The starting design was a 114-residue nanobody (VHH) that rested its three CDRs and part of its framework against a mostly helical face of the flagellar protein FliT from Caloramator. All structures and outcomes described here were computed, and no affinity was measured. Residues are numbered sequentially along each chain, not by an antibody scheme.

Target sequence: MDAFDILAQYKNISLEILKALSDDEFDNLDTLLDKRQALIDILNNKNKNQIKKIIEDLNLLELETKIQNLLNEKLQSLRNQLKNFNEKKSAAKAYTNKENLDSIFLNKKF

Starting nanobody sequence: QVQLVESGGGLVQAEGSLRLSCLVSGDISSVYVMGWYRQAPGKQREFVARIYSGGTTDYADSVRGRFTISKDNSKKTLYLQMGSLQPEDTAVYYCRLVADRDYWGQGTQVTVSS

Modelled complex:
């Protein structure tokens, strides 16, 4: 499996992640992110200049930005719902889930 | 919206030649990658040749020097010129286009007899 096929599969999984976020279907999100990470791990021994060219040709940075923006929107919506609920009962802030979702995306490297 | 239709497959004698065509219908972006893959009976689908939007090409080692990928942007057609064909080249050949999405054709059969 060459670098192009690995990154094309990475793109296909990224489109699945974007659709899952759009549909509020979070059940398999961790599995999809694990599949993406496994593909990145295979790339570590490949030519970095070739990888950069393929990332540009597949427009992967734009797709990643769309995923991050949608994730941030969903996180903000959940935080607002928790804030409104907690205003009735004295807020407890120990229970935000943002760090789990943020760390899933912020740790991706090429 | 994008469809890929392969043609040009068939039965050919060893050492013969074939030219595969893949017609692209629909609107595609100016940045895309096209290629050919093949699947022999009982085997996994494998990469054959690829052409990037800027014209750079890449080939599987098993076909390098025998096959040539090219495209005609005015006709929206991808080509694979296959020379020095051998029985191990027998497979269904698939056209692929990777743009906004990953598109596959339905395949065309190539059979090389000894």
């Amino acid at each position: 499996m060459d670098a192009f096929d690995i990154l094309a599969q990475y793109k296909n999984i990224s489109l699945e992640i974007l659709k899952a976020l759009s549909d509020d279907e979070f059940d398999n999100l961790d599995t999809l992110l694990d599949k993406r990470q496994a593909l990145i791990d295979i790339l570590n021994n490949k030519n970095k200049n070739q990888i950069k060219k393929i990332i540009e040709d597949l427009n992967l940075l734009e797709l990643e930005t769309k995923i991050q923006n949608l994730l941030n929107e969903k996180l903000q919506s959940l935080r607002n719902q928790l804030k409104n609920f907690n205003e009735k009962k004295s807020a407890a802030k120990a229970y935000t889930n943002k760090e789990n979702l943020d760390s899933i995306f912020l740790n991706k490297k090429f | 919206q994008v469809q890929l239709v392969e043609s040009g497959g068939g039965l050919v004698q060893a050492e013969g030649s074939l030219r595969l065509s893949c017609l692209v219908s629909g609107d595609i972006s100016s940045v895309y990658v096209m290629g050919w893959y093949r699947q022999a009976p009982g085997k996994q689908r494998e990469f054959v040749a690829r052409i990037y939007s800027g014209g750079t090409t890449d080939y599987a080692d098993s076909v390098r020097g025998r096959f040539t990928i090219s495209k005609d942007n005015s006709k929206k057609t991808l080509y694979l010129q296959m020379g020095s064909l051998q029985p191990e080249d027998t497979a269904v050949y698939y056209c692929r286009l990777v743009a906004d999405r990953d598109y596959w054709g339905q395949g065309t059969q190539v059979t090389v007899s000894s």

Binder residues Val33, Arg50, Tyr52 and Val98 gathered around target Phe4, while Val31 and Tyr52 met target Asp57 and Val98 reached target Leu58. Arg50 formed salt bridges with target Asp2 and Asp5, the latter also engaged by binder Arg96 and Tyr37. In CDR3, the Ala99 backbone hydrogen-bonded to target Lys11, and Asp102 to target Asn12. This design was the first template, and each variant was compared with the template current at the time.

D58G+D102N was predicted to destabilize the complex greatly. Binder Asp58 had lain near the like charge of target Asp2, and Asp102 had bonded to target Asn12. With both carboxylates removed, the nanobody could not be placed reliably, and the effects of the two changes could not be separated.

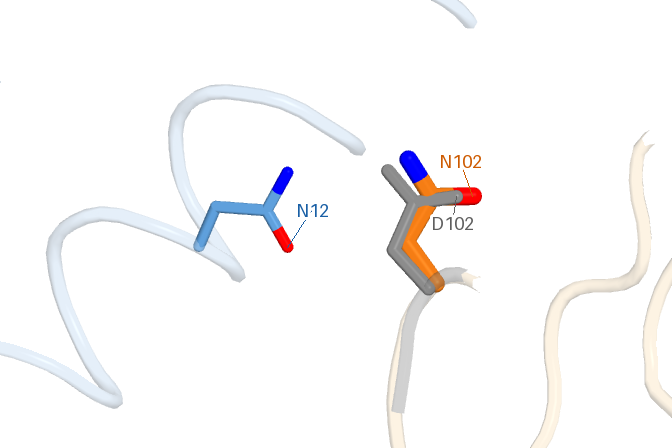
D102N is overlaid on the template pose beside target Asn12, with the old side chain gray, the new one orange and target residues blue, as in all close-ups. Each close-up shows one of several predicted models, with close polar atoms joined by dashes; the text counts only contacts that most of the models share.

V33T was predicted to leave stability essentially unchanged and was not retained. Threonine lay against target Phe4 as valine had, suggesting that this CDR1 site tolerated a hydroxyl in a side chain of similar shape.

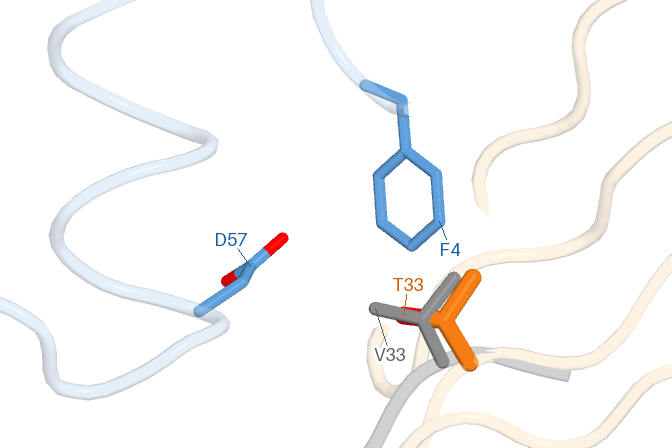
V33T is shown with target Phe4 and Asp57.

Y32W+D102H was predicted to stabilize the complex and became the template. In CDR1, Tyr32 had made no persistent contact, whereas tryptophan lay across target Lys11, Asn12 and Leu15. His102 gave up the aspartate's hold on Asn12. The nanobody also shifted: Val31 left target Asp57 and Tyr37 left target Asp5, while Tyr52 reached target Leu58, Thr56 bonded to target Asp57, and the Thr57 backbone bonded to target Lys53. The broad indole plausibly covered the helix surface better, although neither change was tested alone.

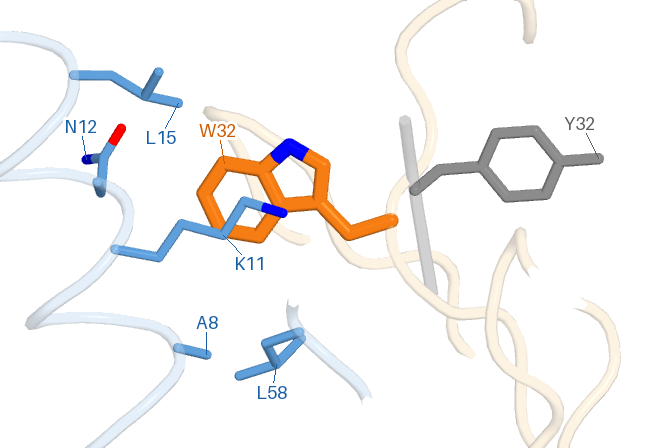
Y32W is shown with target Ala8, Lys11, Asn12, Leu15 and Leu58, with the old binder overlaid on the new pose.

For Y52S+D58T, the prediction was a less stable complex. The Tyr52 ring in CDR2 had spanned target Phe4, Asp57 and Leu58, while Asp58 now only grazed target Lys53. The variant had no dependable placement. Serine is too small to replace a ring's packing surface, but the lost charge at position 58 may also have mattered.

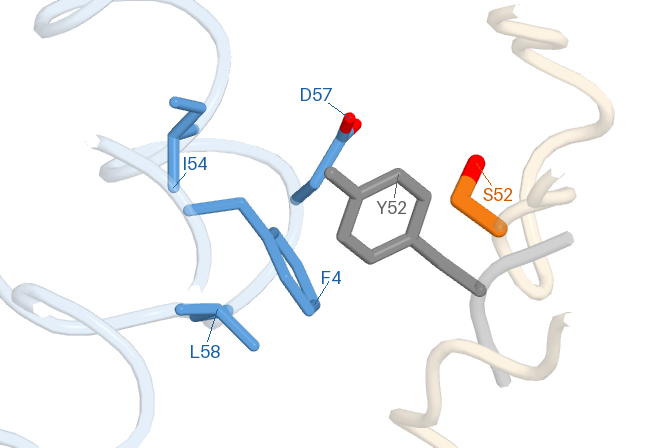
Y52S is shown with target Phe4, Ile54, Asp57 and Leu58.

D58G alone was predicted to destabilize the complex severely, leaving its binding mode unresolved. The marginal contact of Asp58 with target Lys53 did not explain so large an effect. Longer-range attraction to the lysine may have been lost, or glycine may have loosened the end of CDR2.

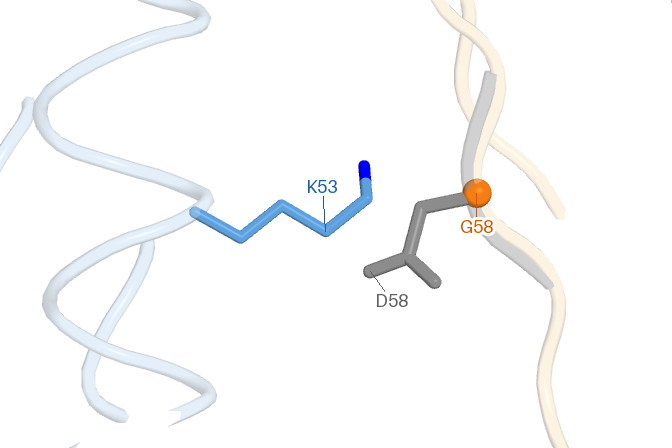
D58G is overlaid on the template pose near target Lys53.

R50K+D58S was likewise predicted to be strongly destabilizing. In this template, Arg50 at the base of CDR2 rested against target Phe4. Lysine kept its charge but lacked the flat guanidinium group, and serine removed the acid near target Lys53. No reliable arrangement emerged to show which mattered more.

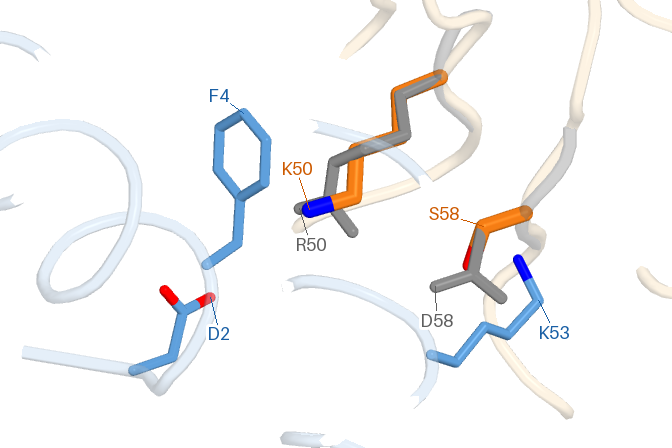
R50K and D58S are overlaid on the template pose with target Asp2, Phe4 and Lys53.

With R50N+T56R, predicted stability fell sharply. Asparagine shortened and neutralized the side chain beside target Phe4, and arginine replaced the hydroxyl that had bonded to target Asp57. Arg56 could in principle pair with that acid, but it would also bring positive charge near target Lys53. The pose was too uncertain to test either idea.

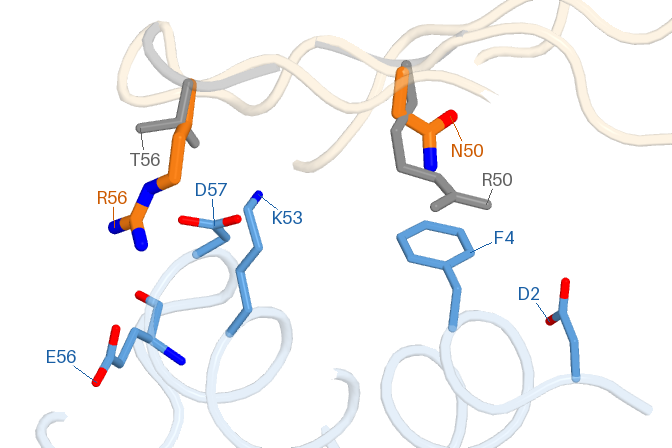
R50N and T56R are overlaid on the template pose with target Asp2, Phe4, Lys53, Glu56 and Asp57.

Y52F+R96K was predicted to destabilize the complex markedly. Phenylalanine removed only the hydroxyl from the ring adjoining target Phe4, Asp57 and Leu58, and lysine kept the charge with which CDR3 Arg96 had bridged to target Asp5. Even so, no trustworthy pose was obtained, suggesting that precise polar geometry mattered at one or both sites.

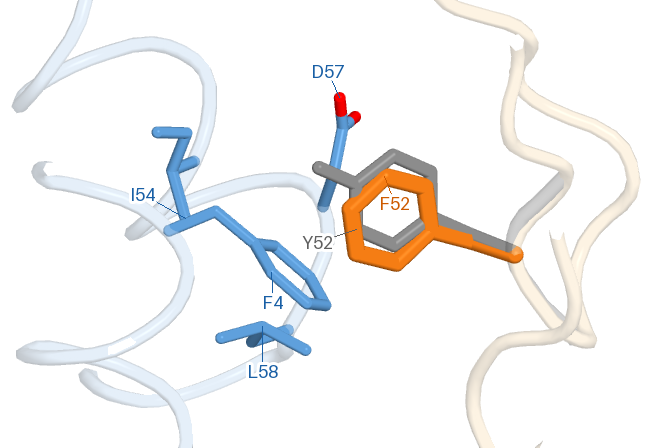
Y52F is overlaid on the template pose with target Phe4, Ile54, Asp57 and Leu58.

T56S+D100E was predicted to stabilize the complex greatly and became the template. Thr56 had hydrogen-bonded to target Asp57, and serine bonded to both Asp57 and Lys53. Binder Asp58 now formed a salt bridge with target Lys53, despite approaching the like charge of Asp57. In CDR3, Asp100 had brushed target Asn12, and the longer glutamate also brushed Leu15. Removing the threonine methyl may have let CDR2 settle closer, although the benefit could be assigned only to the pair.

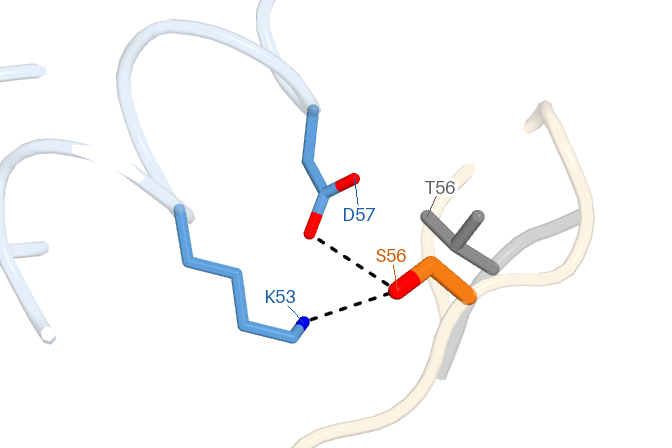
T56S is shown with target Lys53 and Asp57.

Y52F+R96P brought a large predicted destabilization, and the nanobody had no well-defined position. The ring beside target Phe4 again lost its hydroxyl. Proline could not replace the salt bridge from Arg96 to target Asp5 and may also have distorted the base of CDR3.

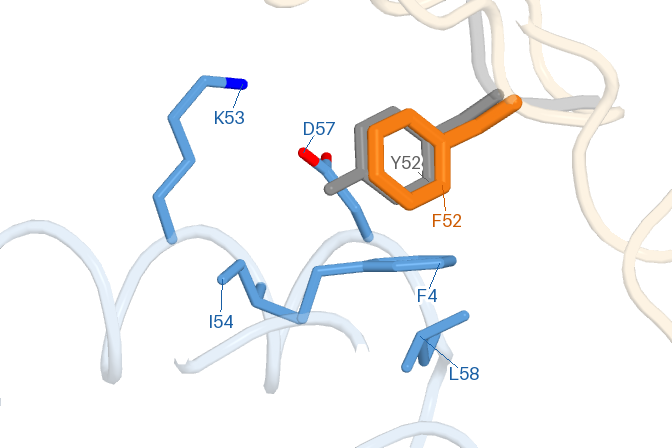
Y52F is shown with target Phe4, Lys53, Ile54, Asp57 and Leu58.

V33A was predicted to stabilize the complex and was carried forward as the template. Alanine still touched target Phe4, and binder Glu100 now rested more fully against target Leu15. Since the similarly sized threonine had been neutral in an earlier template, reduced bulk probably helped, perhaps by allowing a closer fit around Phe4.

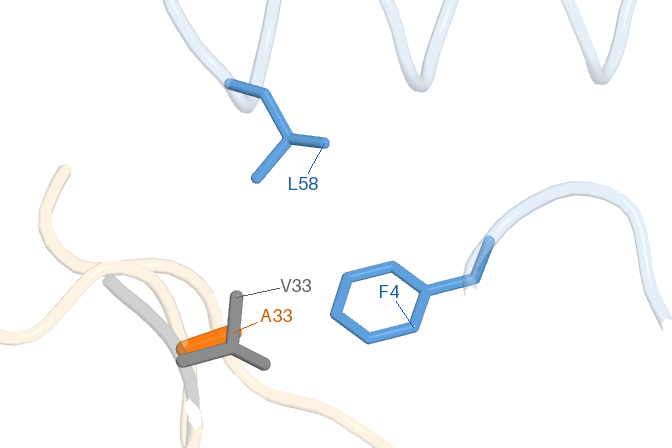
V33A is shown with target Phe4 and Leu58.

R50S+Y52H was predicted to destabilize the complex heavily. Both original side chains had bordered target Phe4, and Tyr52 had extended to target Asp57 and Leu58. No credible pose was found with the smaller replacements, consistent with too little surface remaining to enclose the phenyl ring.

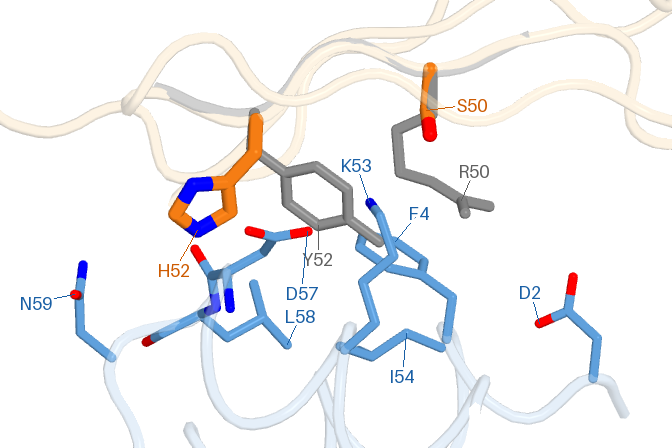
R50S and Y52H are overlaid on the template pose with target Asp2, Phe4, Lys53, Ile54, Asp57, Leu58 and Asn59.

D58Y lowered the predicted stability of the complex. Tyrosine lay along target Lys53 and hydrogen-bonded to target Asp57, removing the clash of like charges. However, the salt bridge disappeared, as did the bonds from Ser56 and the Thr57 backbone to Lys53. The polar network around this lysine appeared to be worth more than the new contacts.

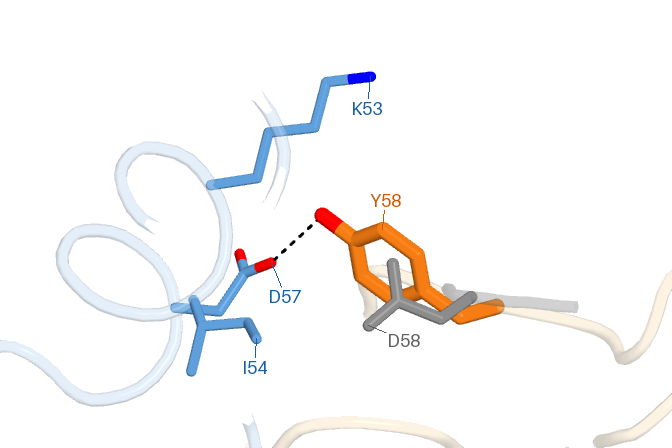
D58Y is shown with target Lys53, Ile54 and Asp57.

Y52F+V98I was predicted to be substantially destabilizing. Phe52 kept the contacts with target Phe4, Asp57 and Leu58, and Ile98 in CDR3 still met Phe4, but binder Asp58 lost its salt bridge to target Lys53. The missing hydroxyl or the added bulk may have displaced CDR2. Every variant containing Y52F had fared poorly, though always with a second change present.

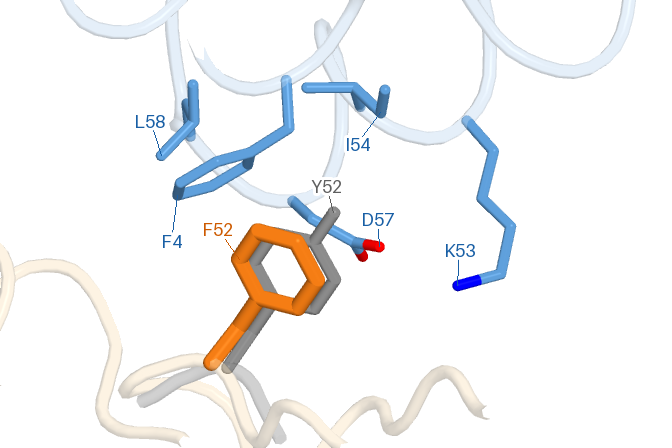
Y52F is shown with target Phe4, Lys53, Ile54, Asp57 and Leu58.

S56G+E100R had no appreciable predicted effect on stability, and the template was kept. Glycine gave up the serine's hydrogen bonds to target Lys53 and Asp57, only skimming the latter. Arg100 preserved the contact with target Leu15 and bonded to target Asn12 through both backbone and side chain. Gains in CDR3 may have offset losses in CDR2.

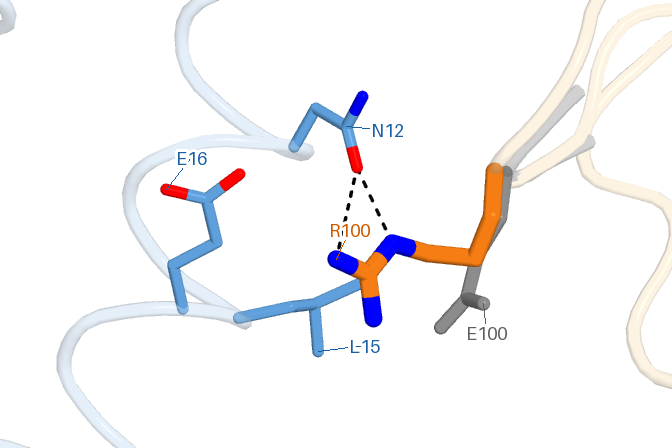
E100R is shown with target Asn12, Leu15 and Glu16.

R50K alone was predicted to destabilize the complex strongly. Lysine still lay against target Phe4, but binder Asp58 no longer paired with target Lys53. Positive charge was therefore insufficient at position 50, and the guanidinium group may have helped hold CDR2 in register.

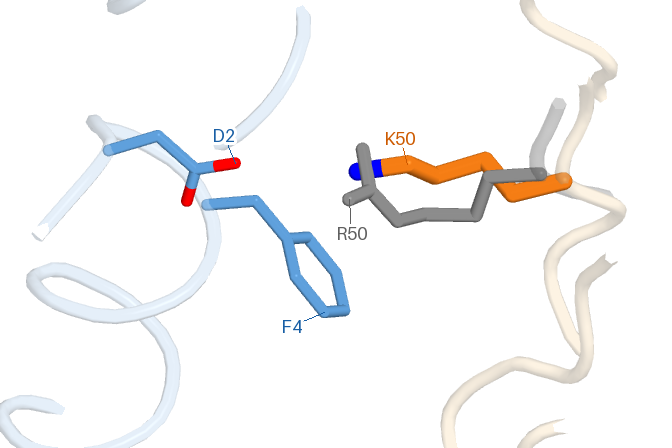
R50K is shown with target Asp2 and Phe4.

The best design overall was the template carrying Y32W+V33A+T56S+D100E+D102H. Its interface was modelled with confidence, and its complex was predicted to be far more stable than the starting one.

Final nanobody sequence: QVQLVESGGGLVQAEGSLRLSCLVSGDISSVWAMGWYRQAPGKQREFVARIYSGGSTDYADSVRGRFTISKDNSKKTLYLQMGSLQPEDTAVYYCRLVAERHYWGQGTQVTVSS

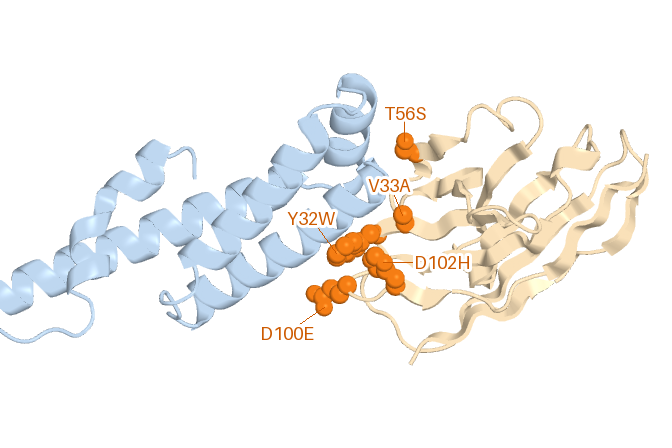
The final complex is shown with the target pale blue, the binder pale orange and the side chains that differ from the start as orange spheres.

The predictions favored a binder that surrounded target Phe4 with arginine at position 50, tyrosine at 52, valine at 98 and a small alanine at 33, while Arg96 paired with target Asp5. Along the same helix, they favored tryptophan at position 32 covering target Ala8, Lys11, Asn12 and Leu15, and a long side chain at 100 reaching Leu15, apparently of either charge. Target Lys53 and Asp57 were best served by a small residue at binder position 56, such as hydrogen-bonding serine, together with the backbone of 57 and aspartate at 58. The clearest changes to avoid were lysine at 50 and glycine or tyrosine at 58. Replacements of Tyr52, Arg96 or Val98 were also disfavored, though only in combination with other changes, and even conservative substitutions could keep their local contacts while coinciding with the loss of the salt bridge to target Lys53.